# A minibinder against the autoproteolytic subunit of DNA polymerase V

The starting design is a 68-residue minibinder that lays a strand and a helix against its target, the autoproteolytic subunit of bacterial translesion DNA polymerase V. Every structure and binding outcome described here is computed rather than measured.

Target sequence: MNVEAIYAPDLSTRYKLPIFLGRLPAGFPSPADDYLEGKLDLNRHLIKHPAATFFVRVTGDSMTGAGIHSGDLLIVDRSLEAIDGNVIVAALDGELTVKRLYKRDTALRLLPANPDYQPIEIQAQQSFEIWGVVTNVIHAL

Starting design: MRAKMYVTKDGWLVFNVVDEETGDPIEVMKPSPYAQAYLEEVEKKGLSPRQLIRAFRDFLDLDEKLSQ

Co-folded model of the target and the binder:
């Protein structure tokens, strides 16, 4: 049994995981040098478009089925085209929300990820503006 | 609905929206060297909570352009 690499986050944590349990072949393409050197720069790993990125902290429980819990920090990218199934930050009739986008055929809905909440049908007369696509959730323990 | 916009000591423009009766609170944050100047302009206008939502959206656009 070979361990080819052991990584530690650049921000340091106490938790060490073997990311690869097998041997890496010679000439194996690596997606990020930060992994191979035992360091991880989370900003470079998670933020693809820094100028188009902002953060959202949420409280409440309407998105718990998507793994988003009260107090979580979301990474949001304004440069991404929002597509069906994305979690988005949007303004609906001048109110700001985080929901899953349902966009199929002619139907446009904002879906909660909690059965205690109802889907929102977006009507033609409503103001609806997508601020960006949520790419990551950071949950503190 | 209540809304606040403020700047942290680390230069983040923060926009906090709370619907005390029904909504999930949201806090939107963007680090920027322009944050303090933008906040000062917004505070002069005495904006409603919904107008602050638009103002923060406008800041995101402005900061993106200036951060080229």
């Amino acid at each position: 049994m070979n361990v080819e690499a052991i990584y530690a986050p650049d921000l340091s944590t106490r938790y060490k995981l073997p990311i690869f349990l097998g041997r890496l072949p010679a000439g194996f393409p690596s997606p990020a040098d930060d992994y191979l050197e035992g360091k991880l720069d989370l900003n470079r790993h998670l933020i693809k478009h820094p100028a188009a990125t902002f953060f959202v902290r949420v409280t409440g429980d309407s998105m718990t089925g998507a793994g988003i819990h009260s107090g979580d920090l979301l990474i949001v990218d304004r440069s991404l085209e929002a597509i069906d199934g994305n979690v988005i930050v949007a303004a609906l009739d001048g109110e700001l929300t985080v929901k899953r986008l349902y966009k199929r055929d002619t139907a446009l809905r904002l879906l909660p990820a909690n059965p205690d909440y109802q889907p929102i049908e977006i009507q033609a007369q409503q103001s609806f503006e997508i601020w960006g696509v949520v790419t990551n959730v950071i949950h503190a323990l | 609905m209540r809304a606040k916009m403020y700047v942290t000591k680390d230069g983040w423009l923060v926009f906090n929206v709370v619907d005390e009766e029904t909504g999930d609170p949201i806090e939107v944050m963007k680090p920027s060297p322009y944050a303090q100047a933008y906040l000062e302009e917004v505070e002069k206008k005495g904006l409603s909570p919904r107008q602050l939502i638009r103002a923060f959206r406008d800041f995101l656009d402005l900061d993106e352009k200036l951060s080229q």

The binder's third strand pairs with the target's sheet, Pro25, Glu27 and Met29 making backbone hydrogen bonds to target Thr59, Arg57 and Phe55, respectively. Alongside it, the binder's second helix covers target Trp131 with Ile53, Phe56, Arg57 and Leu60, and forms salt bridges to target Glu129 and Arg78. Each candidate is built on the best design so far and compared with it.

## The paired strand

The first candidate, E27W/M29Y, is a far poorer predicted binder than the start. It cannot be placed reliably on the target, so only the old contacts offer clues. Binder Glu27 forms a salt bridge with target Arg57, and binder Met29 lies across target Phe55, Val56 and Arg57. The lost charge pair, the added bulk or both may be responsible.

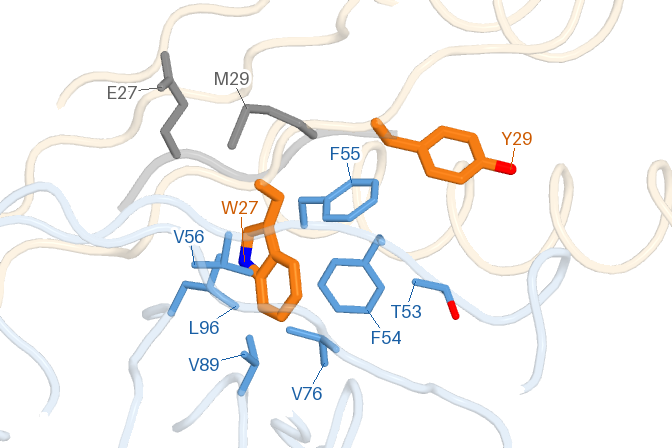
E27W/M29Y is overlaid on the starting pose near target Phe54, Phe55 and Val56, with old side chains gray, new ones orange and target residues blue. Here and below, any dashes link polar atoms that lie close in one sampled model; the text goes by what most predictions agree on, which may be fewer bonds.

With K30E/R54K, predicted binding is sharply reduced, and no dependable pose emerges. Binder Lys30 donates hydrogen bonds to the backbone of target Pro50, Ala51 and Thr53, at the end of a short helix, where a carboxylate would face carbonyl oxygens with nothing to donate. That looks more damaging than R54K, which keeps a positive charge for target Glu129, though the pair does not separate the two.

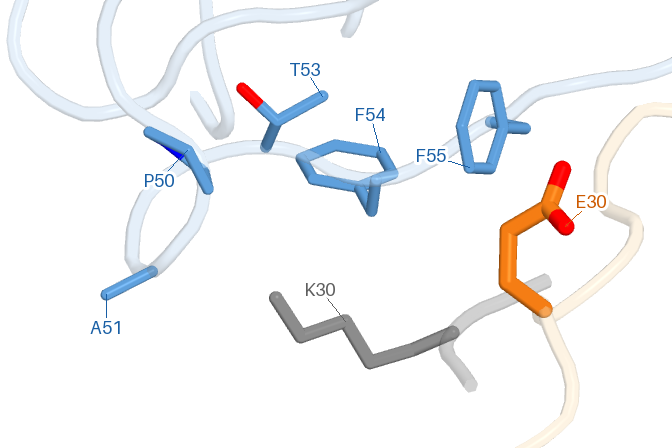
K30E is overlaid on the starting pose beside target Pro50, Ala51 and Thr53.

P25Y/V28F gives a large predicted loss and leaves the binder's position uncertain. In the start, binder Pro25 rests on target Thr59, while binder Val28 sits among target Phe54, Val56 and Trp131. Valine is compact and well suited to a strand, and a phenyl ring may not fit between those neighbours. The tyrosine could also contribute.

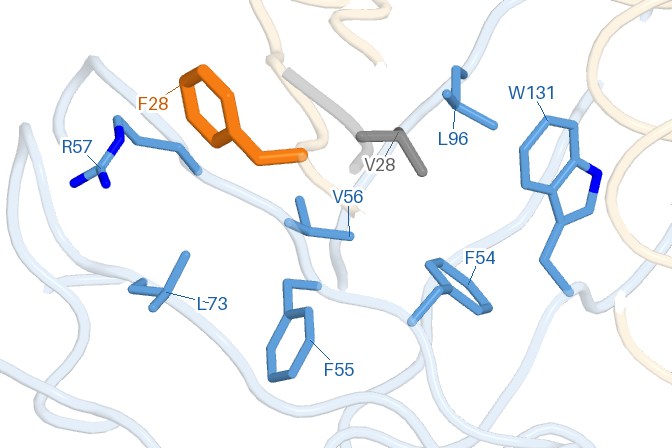
V28F is shown on the starting pose among target Phe54, Val56 and Trp131.

## The helix over target Trp131

L60D is expected to be a much weaker binder. Binder Leu60 touches target Phe54, Arg78 and Trp131, and the aspartate variant finds no convincing pose. An acid near an arginine might seem attractive, but the cost of burying a charge against aromatic rings probably outweighs any pairing.

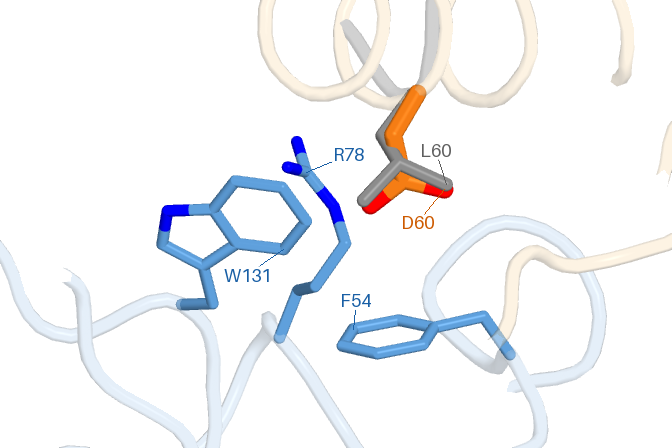
L60D is overlaid on the starting pose with target Phe54, Arg78 and Trp131.

D24T/R57Y is expected to hurt badly, and its placement is unresolved. Threonine removes a binder acid lying close to target Asp61, which should relieve some repulsion. Binder Arg57, however, both leans on target Trp131 and pairs with target Glu129, and tyrosine cannot supply that charge. This is a plausible cause, though the mutation is not tested alone.

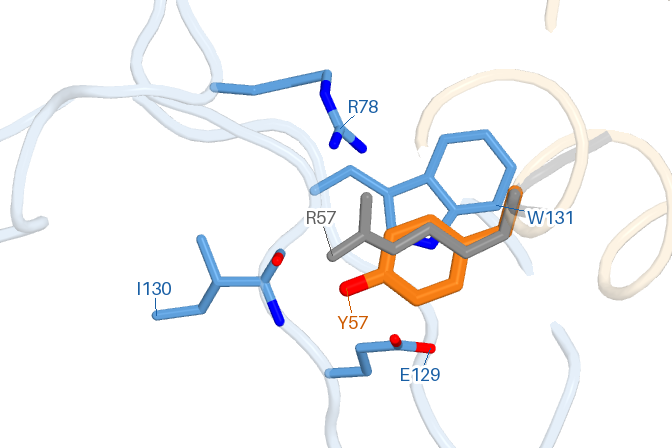
R57Y is shown on the starting pose near target Arg78, Glu129 and Trp131.

With R57K, predicted binding is improved, and this becomes the best design so far. Lysine does what arginine does: it lies against target Trp131, pairs with target Glu129 and remains near the like charge of target Arg78. Elsewhere, binder Arg50 leaves target Gly94. These contacts do not explain the gain.

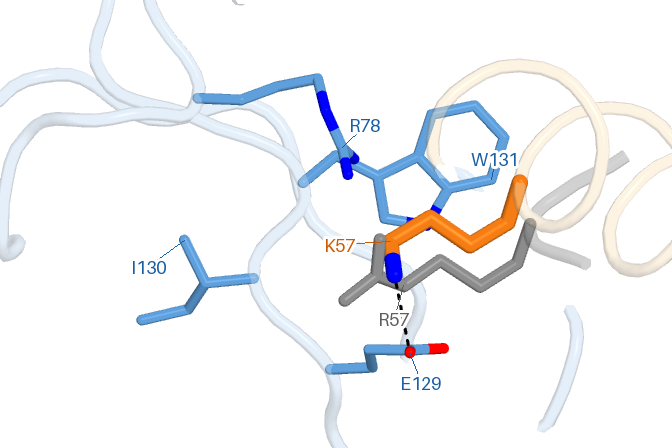
R57K is shown with target Arg78, Glu129 and Trp131.

E27K/K57R produces a large predicted loss, with no trustworthy pose. Restoring arginine undoes the previous gain and leaves a sequence that differs from the start only by E27K. Since the start does have a defined pose, suspicion falls on binder Lys27, which would replace a salt bridge to target Arg57 with repulsion.

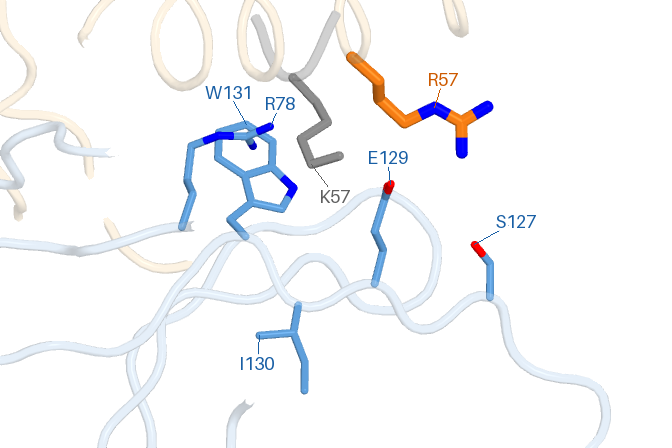
K57R is overlaid on the earlier pose near target Arg78, Glu129 and Trp131.

## The strand and the surfaces beside it

P25T/M29W is a better predicted binder, and both mutations are carried forward. Binder Thr25 keeps the backbone pairing with target Thr59 and trades proline's packing for a side-chain hydrogen bond. Binder Trp29 holds on to target Phe55 but reaches target Tyr7 and Leu73 in place of Val56 and Arg57. Elsewhere, binder Asp19 and Asp24 are no longer close to target acids, Asp24 loses a hydrogen bond to target Ser62, and binder Arg50 returns to target Gly94. Either mutation could account for the gain.

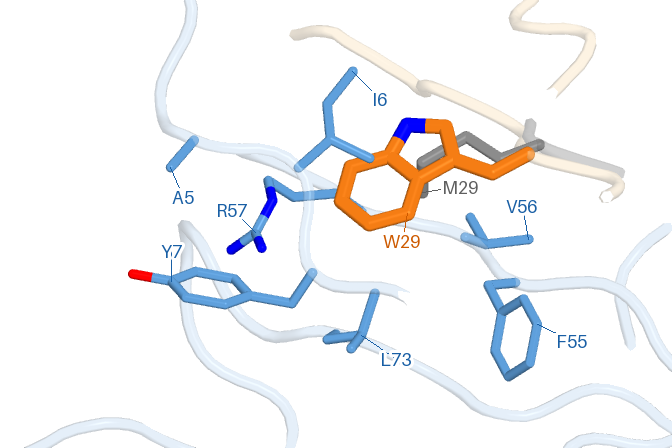
M29W is shown with target Tyr7, Phe55 and Leu73.

For D24S/K57Y, predicted binding is greatly reduced and the complex is poorly defined. Binder Asp24 by now rests against target Thr59, and binder Lys57 pairs with target Glu129. Tyrosine again removes that salt bridge, which suggests the charge matters, but again a change at binder position 24 clouds the comparison.

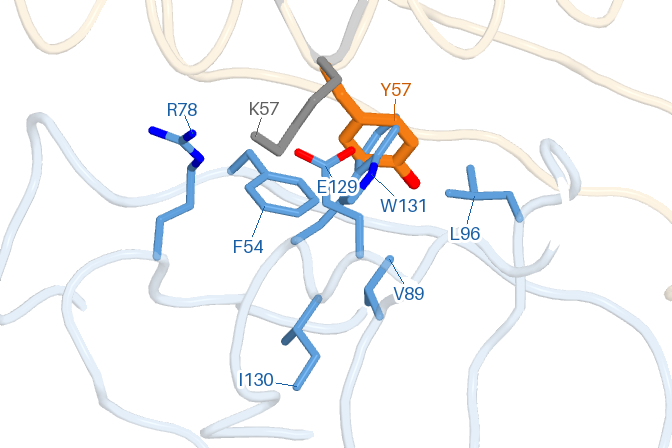
K57Y is overlaid on the earlier pose near target Arg78, Glu129 and Trp131.

Y6I/V28W is a much poorer predicted binder and does not settle into a clear pose. Binder Tyr6 only grazes target Val3, whereas binder Val28 is tucked against target Phe54 and Val56. As with phenylalanine at this position, crowding by a large ring is the likelier explanation, although losing Tyr6 might also disturb the binder's own fold.

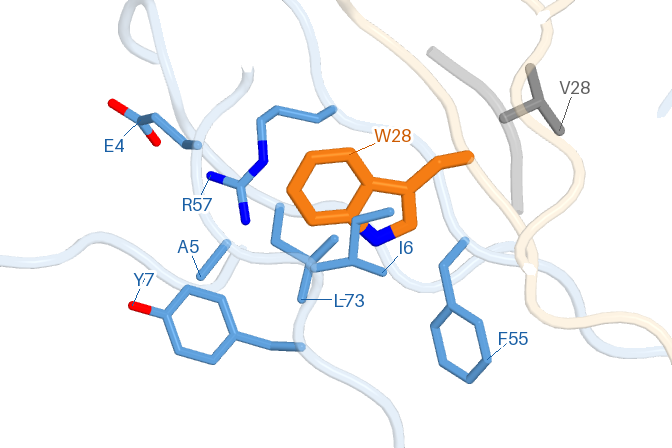
V28W is shown on the earlier pose with target Tyr7, Phe55, Arg57 and Leu73.

T25L leaves predicted binding essentially unchanged, so threonine stays. Leucine preserves the backbone bonds to target Thr59 and replaces the side-chain hydrogen bond with packing on the same residue. The main chain seems to matter more here than the side chain's polarity.

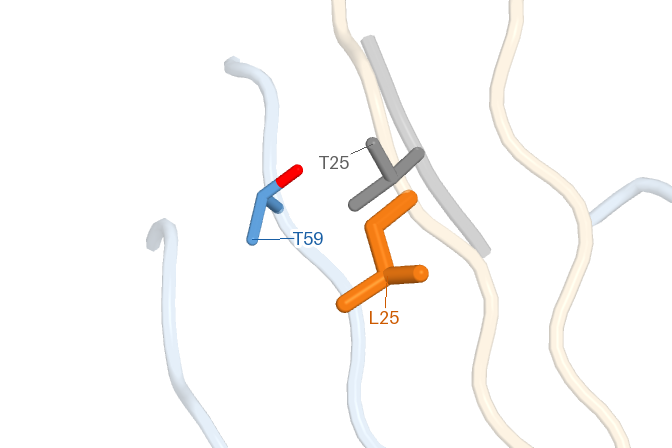
T25L is shown beside target Thr59.

## The hydrophobic contacts

F56M brings a predicted gain and is kept. Methionine contacts target Trp131, as phenylalanine does, while binder Asp24 picks up target Gly60 and binder Val28 loses target Val56. A flexible chain may settle against the indole more easily than a rigid ring, but the contacts alone give no clear reason.

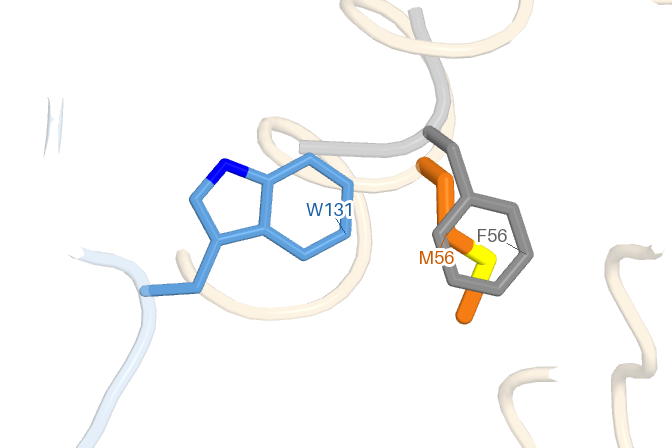
F56M is shown against target Trp131.

V17L/W29M is expected to be a stronger binder and becomes the best design so far. The restored binder Met29 gives up target Tyr7 and again spans target Phe55, Val56 and Arg57. Binder Leu17 only brushes target Leu96, which valine contacts more fully. Binder Val28 regains target Trp131, and binder Asp24 leaves target Gly60. Leucine might act through the binder's internal packing, but its effect is not isolated. Tryptophan at binder position 29 is evidently dispensable.

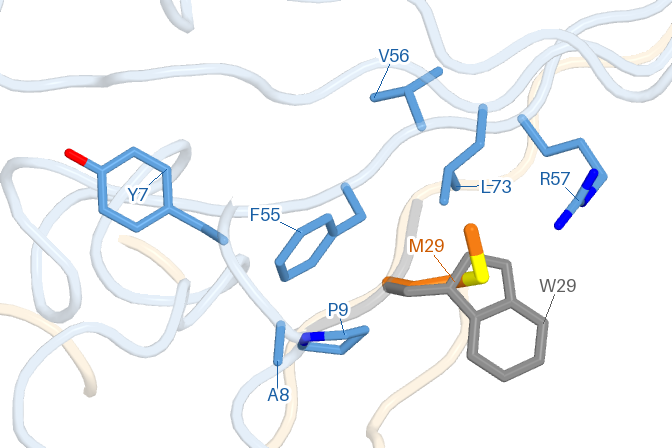
W29M is shown with target Tyr7, Phe55, Val56 and Arg57.

With I53V/L60A, predicted binding is strongly reduced. Binder Val53 still touches target Trp131 and adds target Gly94 and Leu96, but binder Ala60 reaches only target Arg78, losing Phe54 and Trp131. Binder Lys30 also loses its bond to target Pro50. Together with L60D, this suggests that position 60 needs enough nonpolar bulk to reach the aromatic rings, though valine may share the blame.

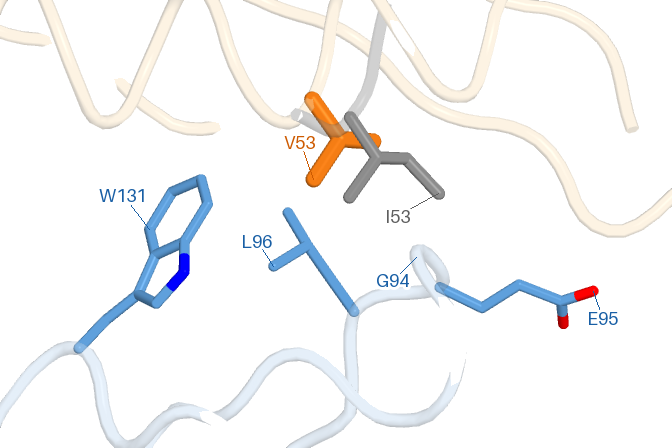
I53V is shown with target Gly94, Leu96 and Trp131.

## Charged side chains on the strand

K30M causes a large predicted loss. Methionine still lies against target Phe54, but the hydrogen bonds to the backbone of target Pro50, Ala51 and Thr53 disappear. Binder Val28 also loses target Trp131, and binder Glu64 loses target Ala51. Because methionine resembles lysine's nonpolar stem, this single mutation points to the ammonium group, capping the end of the target helix, as the part that counts.

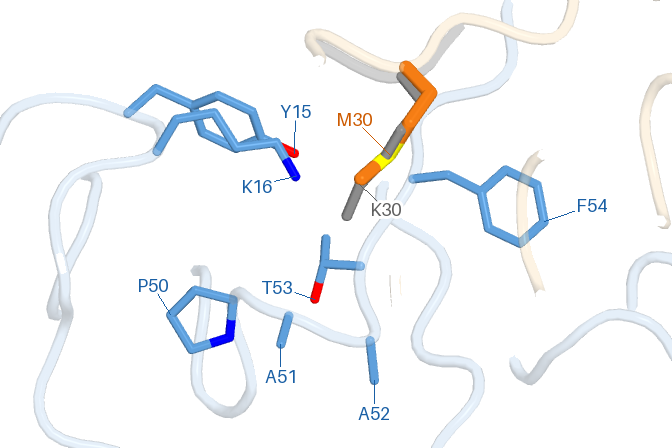
K30M is shown beside target Pro50, Ala51, Thr53 and Phe54.

E27R is expected to be a weaker binder. The backbone bond to target Arg57 survives, but the two arginines now lie close together and the pose shifts. In the best design so far, binder Glu27 no longer shows its earlier salt bridge, so the penalty more likely comes from new repulsion than from a broken ion pair.

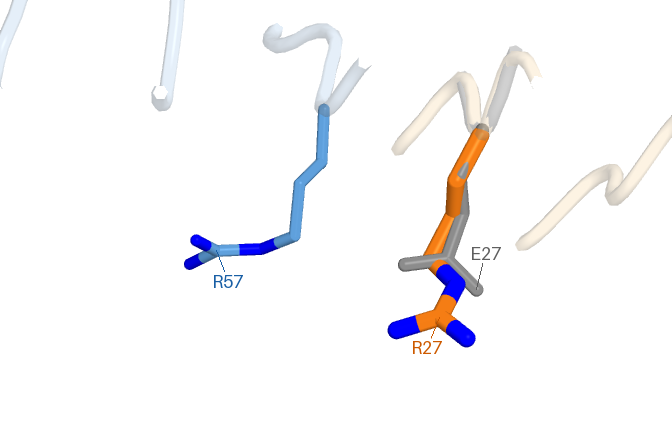
E27R is shown near target Arg57, with the old binder laid onto the new pose.

## The helix face and its rim

P31F/I53N is expected to hurt severely, and no reliable complex is obtained. Binder Pro31 rests on target Phe55 and binder Ile53 on target Trp131. Asparagine would put a polar amide into a greasy contact, while phenylalanine adds bulk and removes proline's restraint on the backbone. Either could be enough.

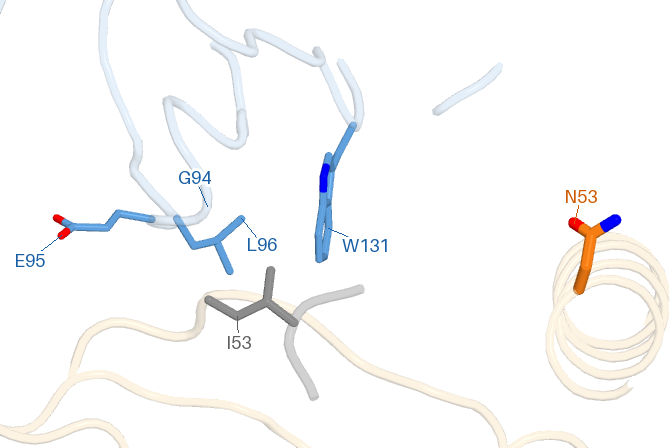
I53N is overlaid on the earlier pose near target Gly94, Leu96 and Trp131.

M56G/D63N is a far poorer predicted binder. Binder Gly56 has no lasting contact with the target, the pose moves, and binder Val28 and Glu64 lose target Trp131 and Ala51, respectively. Binder residue 63 only skims target Ala51 in either form. Glycine is the more probable cause, since it removes packing on Trp131 and tends to destabilize helices.

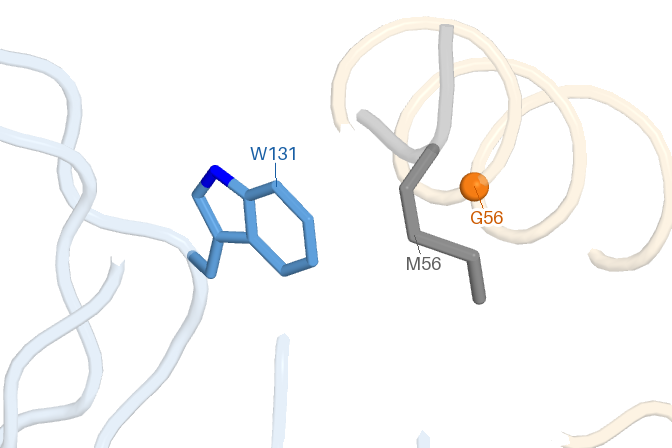
M56G is shown with target Trp131.

For L60D/D61Q, predicted binding is heavily reduced, with no well-defined pose. Aspartate again replaces the binder leucine that lies against target Phe54 and Trp131, and glutamine removes binder Asp61's salt bridge to target Arg78. L60D alone gives a large predicted loss in the starting design, so the outcome says little about D61Q.

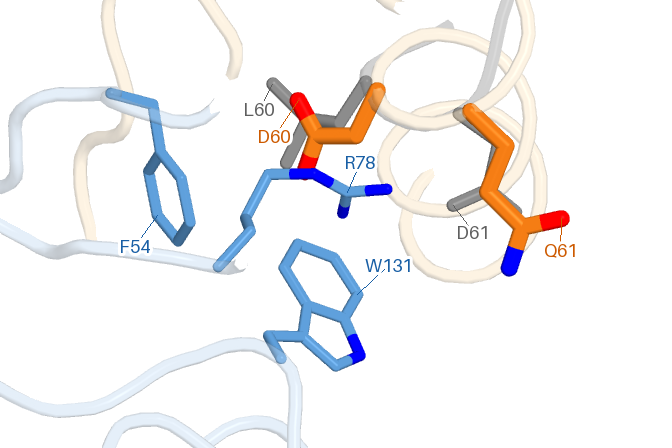
L60D/D61Q is overlaid on the earlier pose with target Phe54, Arg78 and Trp131.

## The interface as a whole

The best design overall is the one reached with V17L/W29M. It differs from the start by V17L/P25T/F56M/R57K, has a confidently modelled interface, and is a far better predicted binder.

Final design: MRAKMYVTKDGWLVFNLVDEETGDTIEVMKPSPYAQAYLEEVEKKGLSPRQLIRAMKDFLDLDEKLSQ

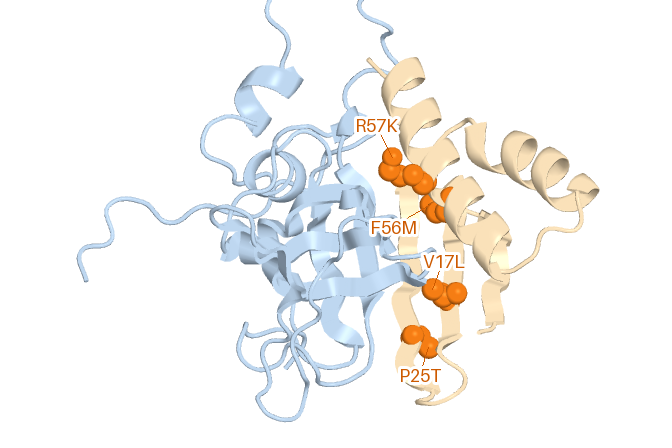
The final complex is shown with the target pale blue, the binder pale orange and the side chains that differ from the start as orange spheres.

The predictions favor a binder strand that pairs through its backbone with target Phe55, Arg57 and Thr59. Binder position 30 wants lysine, to donate hydrogen bonds at the end of the target's short helix. Position 27 does better with glutamate than with a positive charge facing target Arg57. A compact valine suits position 28, where large aromatics look risky, although they appear only alongside other mutations. There is more freedom at binder position 25, which takes threonine or leucine, and at 29, which accommodates methionine or tryptophan.

On the binder helix, the predictions favor nonpolar side chains around target Trp131: isoleucine at 53, methionine over phenylalanine at 56, and leucine at 60, which also reaches target Phe54. Lysine is preferred to arginine at binder position 57. The best design keeps complementary charges around this patch, with binder Arg54 and Lys57 facing target Glu129, and binder Asp61 and Glu64 facing target Arg78. The clearest thing to avoid on the helix is an acid at position 60, and the paired mutations also argue against tyrosine at 57 and against very small or polar side chains in the nonpolar patch.